User: What surface does this nanobody cover on its target, a DUF7674 domain-containing protein from Spirosoma?

Target: MRTTIDQTNLRQLLAEQIPEAAATFKALPGGTSVFVTLHKLCEVTSVLAHQNRFRAVKHCLLAAEDLLLHAEPRISNAVCSVYVFQLSRLLDKRDARAEVIHYLLPKALRAEYRRQITSCLP

Starting nanobody: QVQLQESGGGLVQPGGSLRLSCAASGFISSDDLFRWYRQAPGEEREFVAFIIDDLGAINYADSVKGRFTISRDNGKNTLYLQMNSLKPEDTAVYFCVAGGPGGGDSWGQGTQVTVSS

Modelled complex:
Amino acid sequence: MRTTIDQTNLRQLLAEQIPEAAATFKALPGGTSVFVTLHKLCEVTSVLAHQNRFRAVKHCLLAAEDLLLHAEPRISNAVCSVYVFQLSRLLDKRDARAEVIHYLLPKALRAEYRRQITSCLP
Amino acid sequence: QVQLQESGGGLVQPGGSLRLSCAASGFISSDDLFRWYRQAPGEEREFVAFIIDDLGAINYADSVKGRFTISRDNGKNTLYLQMNSLKPEDTAVYFCVAGGPGGGDSWGQGTQVTVSS
Repeated sequence: MRTTIDQTNLRQLLAEQIPEAAATFKALPGGTSVFVTLHKLCEVTSVLAHQNRFRAVKHCLLAAEDLLLHAEPRISNAVCSVYVFQLSRLLDKRDARAEVIHYLLPKALRAEYRRQITSCLP
Repeated sequence: QVQLQESGGGLVQPGGSLRLSCAASGFISSDDLFRWYRQAPGEEREFVAFIIDDLGAINYADSVKGRFTISRDNGKNTLYLQMNSLKPEDTAVYFCVAGGPGGGDSWGQGTQVTVSS
């Protein structure tokens, strides 16, 4: 069993897993909430995709996948309600960057995205 | 800023094949997003395929899967689109597109592909 991922170690884990954005996560104040931190992760993902830095985008997606699968419920719920919810704006665009992100989505994030878009049906 | 020049277009009968080339001048990286788009008269531009060599990531629009192959020549700054089993609906101007650092896109001038019915 791995060490529980919670608010106290979330920023460090993201900095380690996403070397391209390590400074961004290390700069977050110590009391930064899970919701704000995952919003930042989505912002970082979006900026990197706009810059065509798709290896770094893959690191962001894999970090979010790890949180979804292995973090405490408050964090994994925030991956769904904040990260995937906001990432859908990128995924719904009709351009090549959206196609690349769809290609790169790990299994659990992809399943959650599918769940969210089908939940809007009657 | 990279400059792109397509070649290899032409007139071909249905069921035939063409190979498009895209020569890049200037710096390009294995991380760069290369794409082919096409545009038929009176239509919007349509995504055809992308490649990101460093990630081994290649994908195609559903309309061309199994018939078209995108590739890149290592060290030659050249992108290719092999088009097999061509159909009249593949008639279009084909553009190569490179997405470099900072998100700016560079577009070639386009090459005409005409598949006679």

Model: It covers a mostly helical patch where target Phe54, Val100 and Tyr103 offer hydrophobic surface, alongside the target's polar Asn52 and charged Arg55, Arg97 and Glu99. All structures and outcomes here are computed, not measured, and may be mistaken.

Numbering is sequential along each chain, not an antibody scheme, and residues are the nanobody's unless marked as the target's. Each mutant is built on the incumbent, the best design so far.

User: Does p.Gly56Asn with p.Gly99Ser, p.Gly100Thr and p.Gly103Phe give the target a stronger partner?

Model: No, a weaker one is predicted. In CDR3, Gly99 and Gly100 make backbone hydrogen bonds to target Asn52, and Gly103 makes one to target Arg97. All are lost, and new bonds from Phe103 to target Asn52 and Gly102 to target Gln51 apparently fail to compensate.

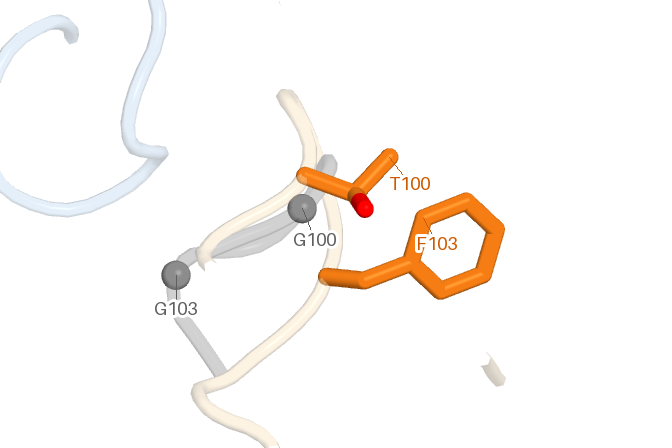
p.Gly103Phe and p.Gly100Thr, with the old binder overlaid on the new pose, show old side chains in gray and new in orange, while target residues, blue elsewhere, are too distant to draw. These views use one predicted model apiece and draw its polar contacts as dashes; the text counts only contacts that most of the models share.

User: Are p.Phe50Val, p.Gly56Asp, p.Pro101Phe and p.Gly103Glu together favourable or unfavourable for binding?

Model: Strongly unfavourable, as modelled. Phe50 in CDR2 rests against target Glu99, Val100 and Tyr103, and valine may be too small to replace it. No reliable arrangement of the complex emerges, so the cause is uncertain.

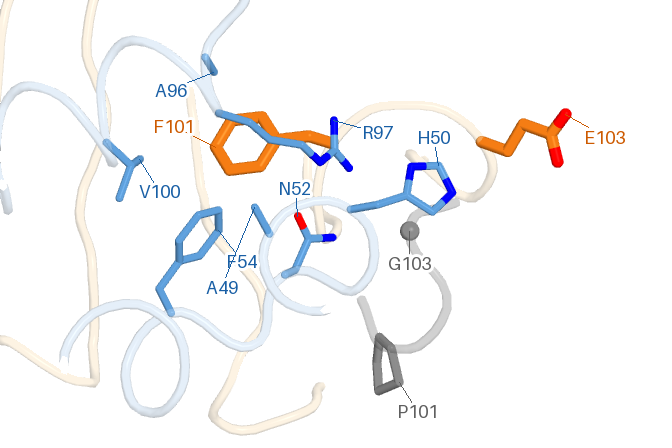
p.Pro101Phe and p.Gly103Glu are overlaid on the earlier pose, near target Asn52, Phe54 and Arg97.

User: Tighter or looser binding after p.Leu33Thr, p.Asp54Ser, p.Gly99Arg and p.Gly103Leu?

Model: Much looser, by prediction, and the mutant cannot be placed with confidence. It removes CDR1's Leu33 from target Phe54 and Val100, and the Asp54 charge in CDR2 that pairs with target Arg55. Either loss could matter, as could crowding where the glycines sit.

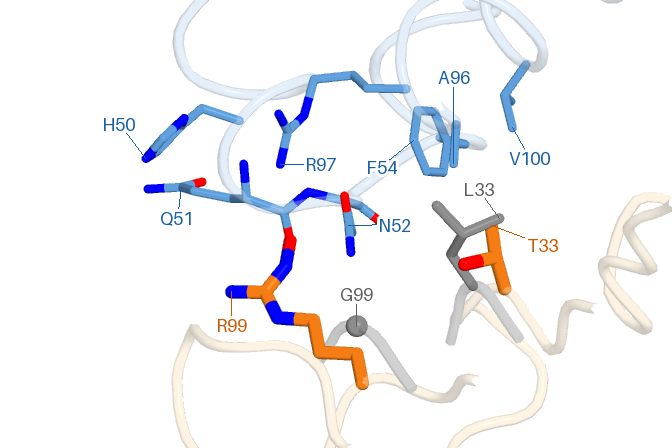
p.Leu33Thr and p.Gly99Arg appear with target Asn52, Phe54, Arg97 and Val100.

User: How would you categorise p.Ile28Thr, p.Leu33Phe, p.Phe34Pro and p.Asp53Glu together?

Model: Affinity-neutral in the prediction, so the starting design stays. Phe33 keeps leucine's contacts and also reaches target Asn52, Ala96 and Arg97, while the other positions make no lasting contact. The broader footprint brings no net gain in this combination.

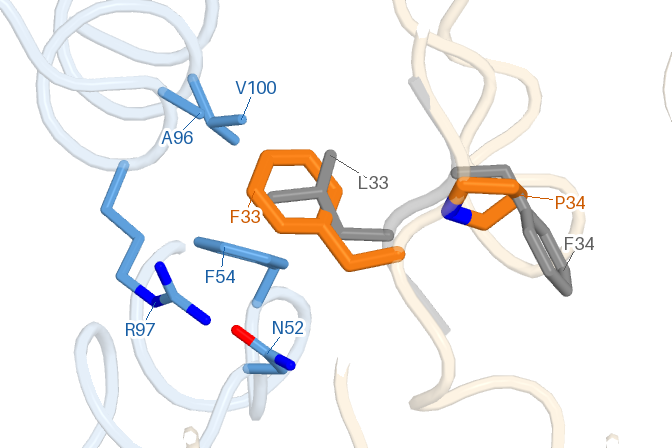
p.Leu33Phe and p.Phe34Pro appear with target Asn52, Phe54, Ala96, Arg97 and Val100.

User: Does p.Phe50Arg show enhanced affinity over the incumbent?

Model: No, predicted affinity is greatly diminished, with no dependable binding geometry. Although target Glu99 is nearby, a flexible, charged side chain probably makes a poor substitute for a ring lying against target Val100 and Tyr103.

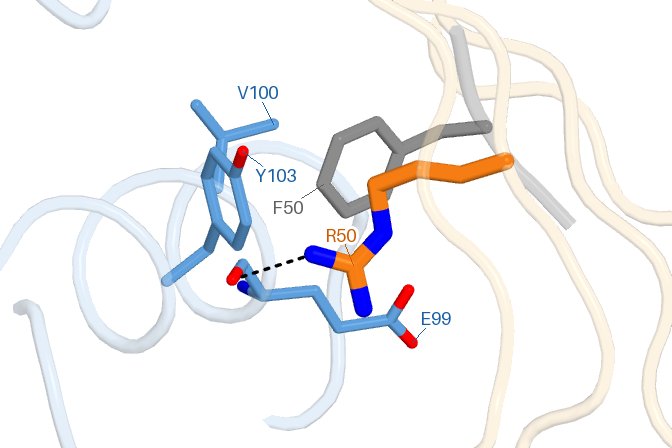
p.Phe50Arg appears with target Glu99, Val100 and Tyr103.

User: Could you check whether p.Gly100Pro gives the target a stronger partner?

Model: Yes, a stronger one is predicted, and it becomes the incumbent. Position 100 gives up its backbone bond to target Asn52, as does Gly103 to target Arg97. In exchange, Gly102 bonds to the backbone of target Gln51, Gly56 bonds to target Tyr103, and framework Phe47 meets target Ala96. Proline itself only grazes the target, so it may help by restricting a flexible, glycine-rich loop.

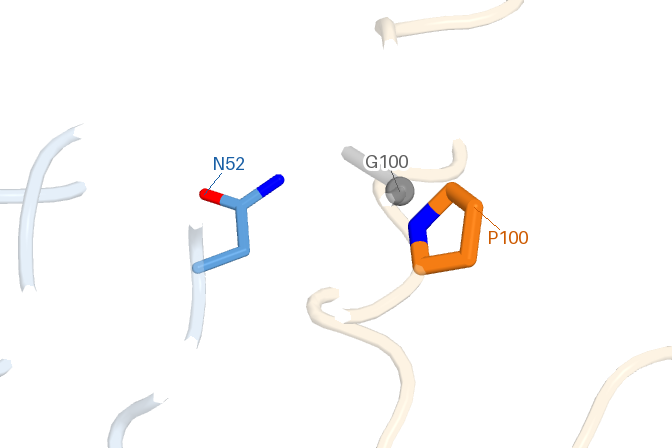
p.Gly100Pro appears with target Asn52.

User: Is p.Phe34Leu with p.Gly102Asn favourable or unfavourable?

Model: Favourable for computed binding, and both carry forward. Asn102 keeps the backbone bond to target Gln51 and adds packing against target Arg53, while Asn59 regains contact with target Tyr103. Position 34 in CDR1 stays off the interface, though an indirect contribution remains possible.

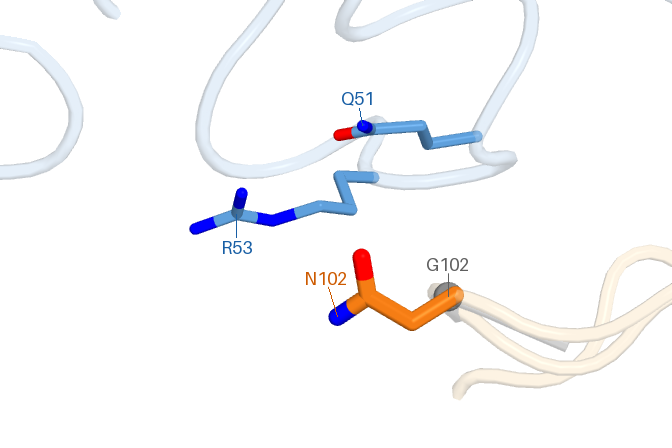
p.Gly102Asn appears with target Gln51 and Arg53.

User: Tighter or looser after p.Asp32Thr, p.Ile52Leu, p.Asp53Glu and p.Gly99Ser?

Model: Tighter, as modelled, and all four join the incumbent. Ser99 loses glycine's bond to target Asn52, but the backbones of Pro100 and Gly103 now engage that residue, suggesting a better seated CDR3. Leu52 in CDR2 keeps target Phe54 but leaves target Val100, and framework Tyr37 and Phe47 release target Ala96. Positions 32 and 53 have no stable contact, and no single mutation can take the credit.

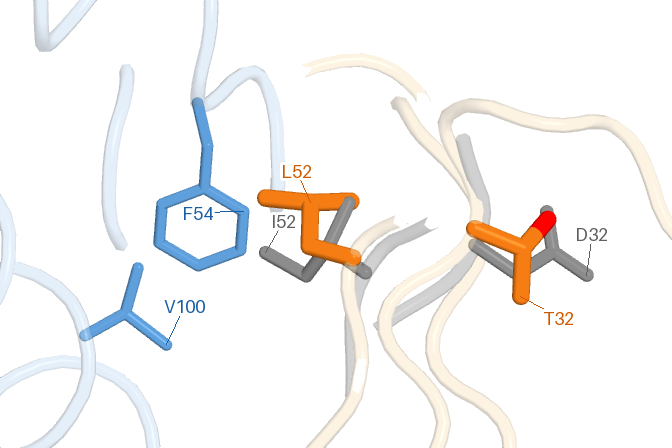
p.Ile52Leu and p.Asp32Thr appear with target Phe54 and Val100.

User: Categorise p.Leu33Phe, p.Ala57Leu, p.Ser99Thr and p.Asp105Gln together.

Model: Sharply affinity-reducing, by prediction. Phe33 adds target Ala96 and Leu57 adds target Leu104, but neutral Gln105 loses CDR3's salt bridge to target Arg97. The Pro100 and Gly103 bonds to target Asn52 also vanish. Extra packing seems not to repay these polar losses.

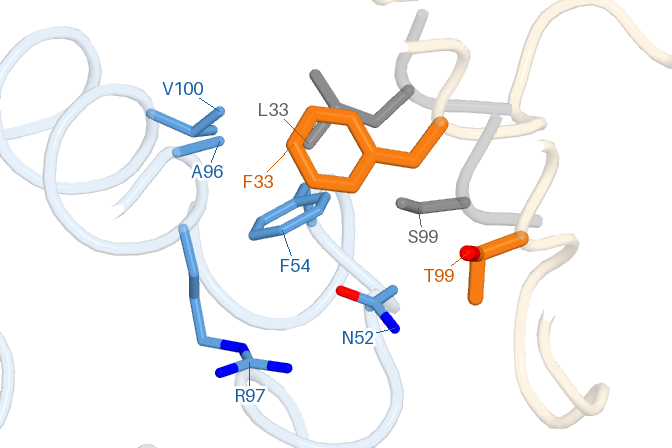
p.Leu33Phe and p.Ser99Thr appear with target Asn52, Phe54, Ala96, Arg97 and Val100.

User: Does p.Asp54Tyr with p.Asn102Tyr enhance affinity?

Model: No, computed affinity is diminished. Tyr54 lies against target Arg55 without aspartate's salt bridge or backbone bond, and Leu55 loses that arginine too. This probably outweighs Tyr102's new hydrogen bond to target Arg53 and a substitute bridge from Asp31 to target Arg55.

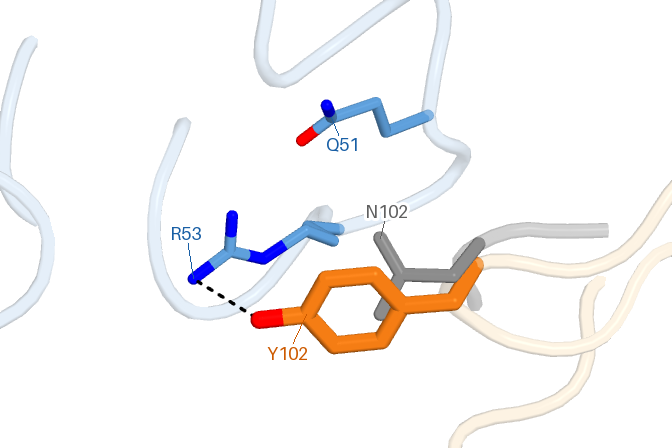
p.Asn102Tyr appears with target Gln51 and Arg53.

User: Do p.Phe50Tyr, p.Leu52Val, p.Leu55Ser and p.Asn102Leu make a stronger partner?

Model: No, a far weaker one is expected. The nanobody shifts: position 50 leaves target Tyr103, Asp54 loses its salt bridge, and the backbone bond at 102 moves to target His50. Small, polar Ser55 bonds to target Arg55 through the backbone but gives up leucine's packing against target Phe54, Arg55 and Leu104. Thinning CDR2's hydrophobic face may be what unseats it.

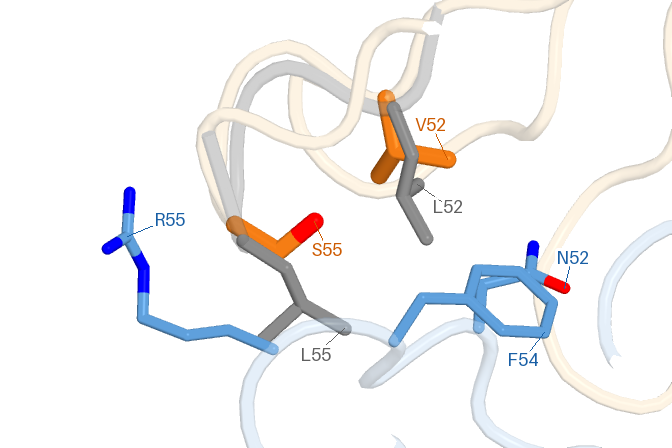
p.Leu55Ser and p.Leu52Val appear with target Asn52, Phe54 and Arg55, the old binder overlaid on the new pose.

User: Is p.Leu33Met favourable or unfavourable?

Model: Unfavourable for predicted binding. Methionine keeps target Phe54 but trades target Val100 for target Ala96. Both side chains are hydrophobic, so shape is the likely issue: leucine and phenylalanine each reach that valine, whereas the slender, flexible methionine settles elsewhere.

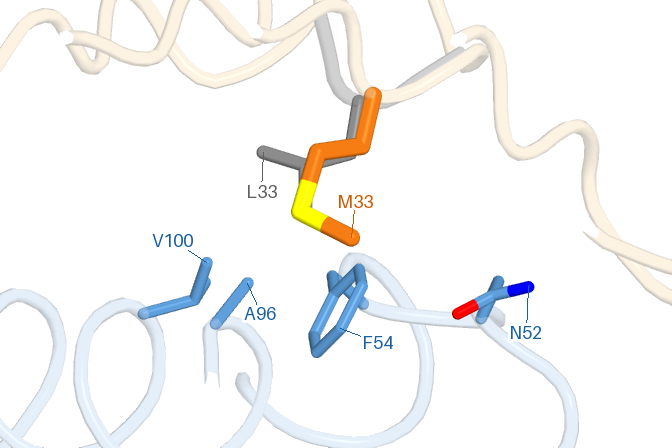
p.Leu33Met appears with target Asn52, Phe54, Ala96 and Val100.

User: Tighter or looser after p.Leu52His and p.Asp105Tyr?

Model: Far looser, as computed. The more polar His52 only brushes target Phe54, and Tyr105 offers target Arg97 a hydrogen bond in place of a charge pair. Pro100 and Gly103 also lose their bonds to target Asn52. Either mutation could be responsible.

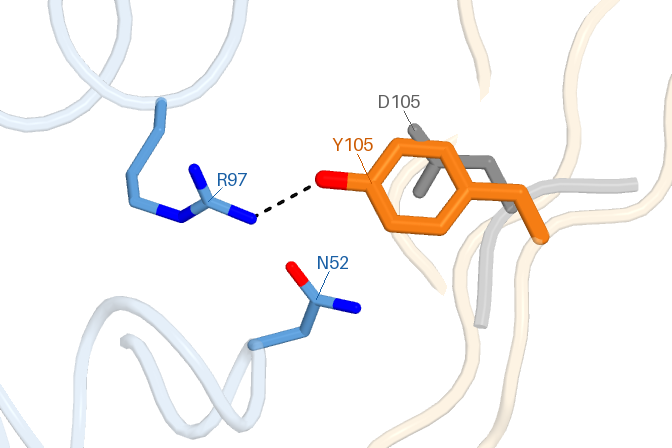
p.Asp105Tyr appears with target Asn52 and Arg97.

User: Categorise p.Phe50Met with p.Leu55Tyr.

Model: Affinity-reducing, as modelled. Met50 touches target Glu99 and Val100 but misses target Tyr103, while Tyr55 exchanges target Phe54 and Arg55 for target Lys58. Asp54 and Pro100 lose their backbone bonds. Ser30 and Asp31 pick up target Arg55, apparently without making up the difference.

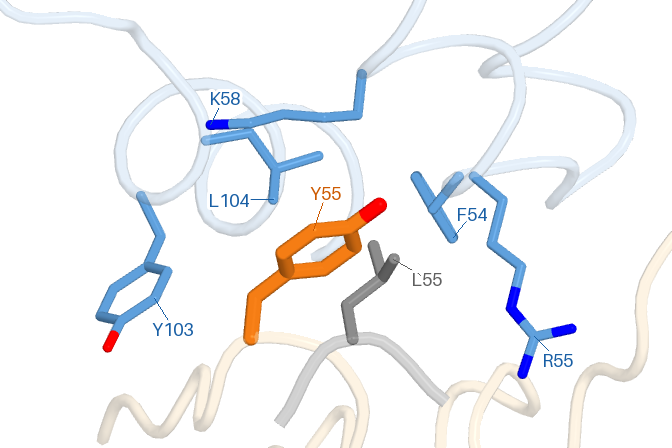
p.Leu55Tyr appears with target Phe54, Arg55, Lys58, Tyr103 and Leu104.

User: Does p.Phe50Trp show enhanced affinity?

Model: No, predicted affinity is comparable, so Phe50 stays. Both rings lie against target Val100 and Tyr103, suggesting room for a larger aromatic group but no reward for it.

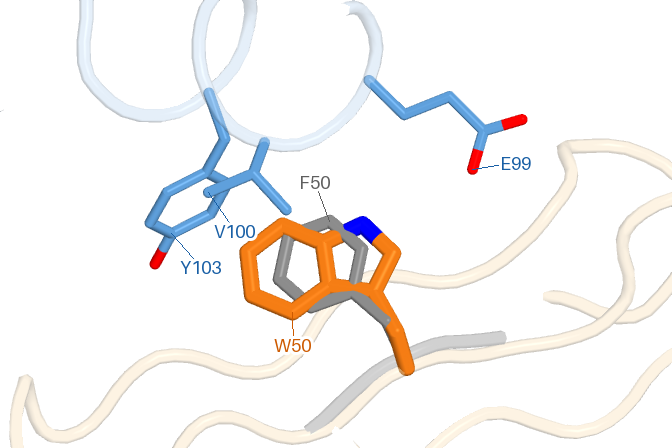
p.Phe50Trp appears with target Glu99, Val100 and Tyr103.

User: Does p.Asp31Gly with p.Asp105Ile give the target a stronger partner?

Model: No, a much weaker one is predicted. Position 31 in CDR1 skims target Asn52 either way. Nonpolar Ile105 cannot pair with target Arg97, and Pro100 loses its bond to target Asn52, making position 105 the likelier cause.

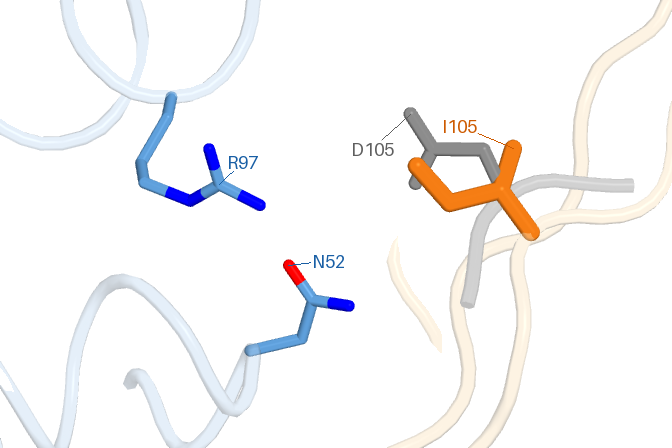
p.Asp105Ile appears with target Asn52 and Arg97.

User: Which design is best overall?

Model: The incumbent carrying p.Asp32Thr, p.Phe34Leu, p.Ile52Leu, p.Asp53Glu, p.Gly99Ser, p.Gly100Pro and p.Gly102Asn. It is predicted to bind far better than the start, with a confidently modelled interface.

Its sequence: QVQLQESGGGLVQPGGSLRLSCAASGFISSDTLLRWYRQAPGEEREFVAFILEDLGAINYADSVKGRFTISRDNGKNTLYLQMNSLKPEDTAVYFCVASPPNGGDSWGQGTQVTVSS

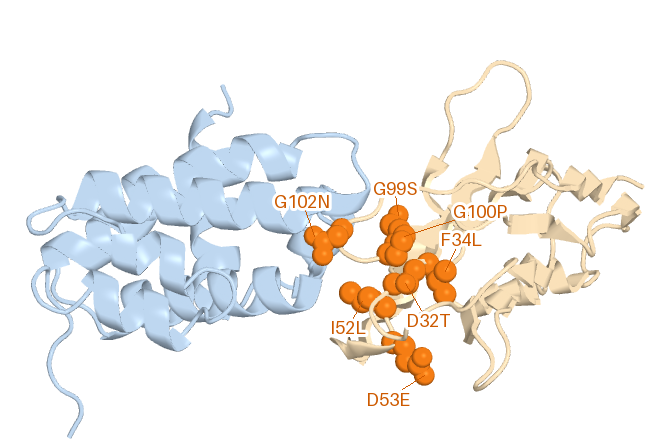
The whole final complex shows the target in pale blue, the binder in pale orange and side chains that differ from the start as orange spheres.

User: What does this target want from a binder?

Model: The predictions favour a hydrophobic centre: leucines at 33, 52 and 55 around target Phe54, and phenylalanine or tryptophan at 50 against target Val100 and Tyr103. Around it they favour acids facing arginines, Asp54 for target Arg55 and Asp105 for target Arg97, though neither is tested alone. Framework Glu44 also pairs with target Arg94. In CDR3 they favour Pro100, in a loop whose backbone bonds to target Gln51 and Asn52.

They disfavour arginine at 50 and methionine at 33 and, on evidence from combined mutations, replacing either aspartate or the CDR2 leucines. Added bulk is not expected to help when it comes at the cost of those salt bridges and backbone bonds.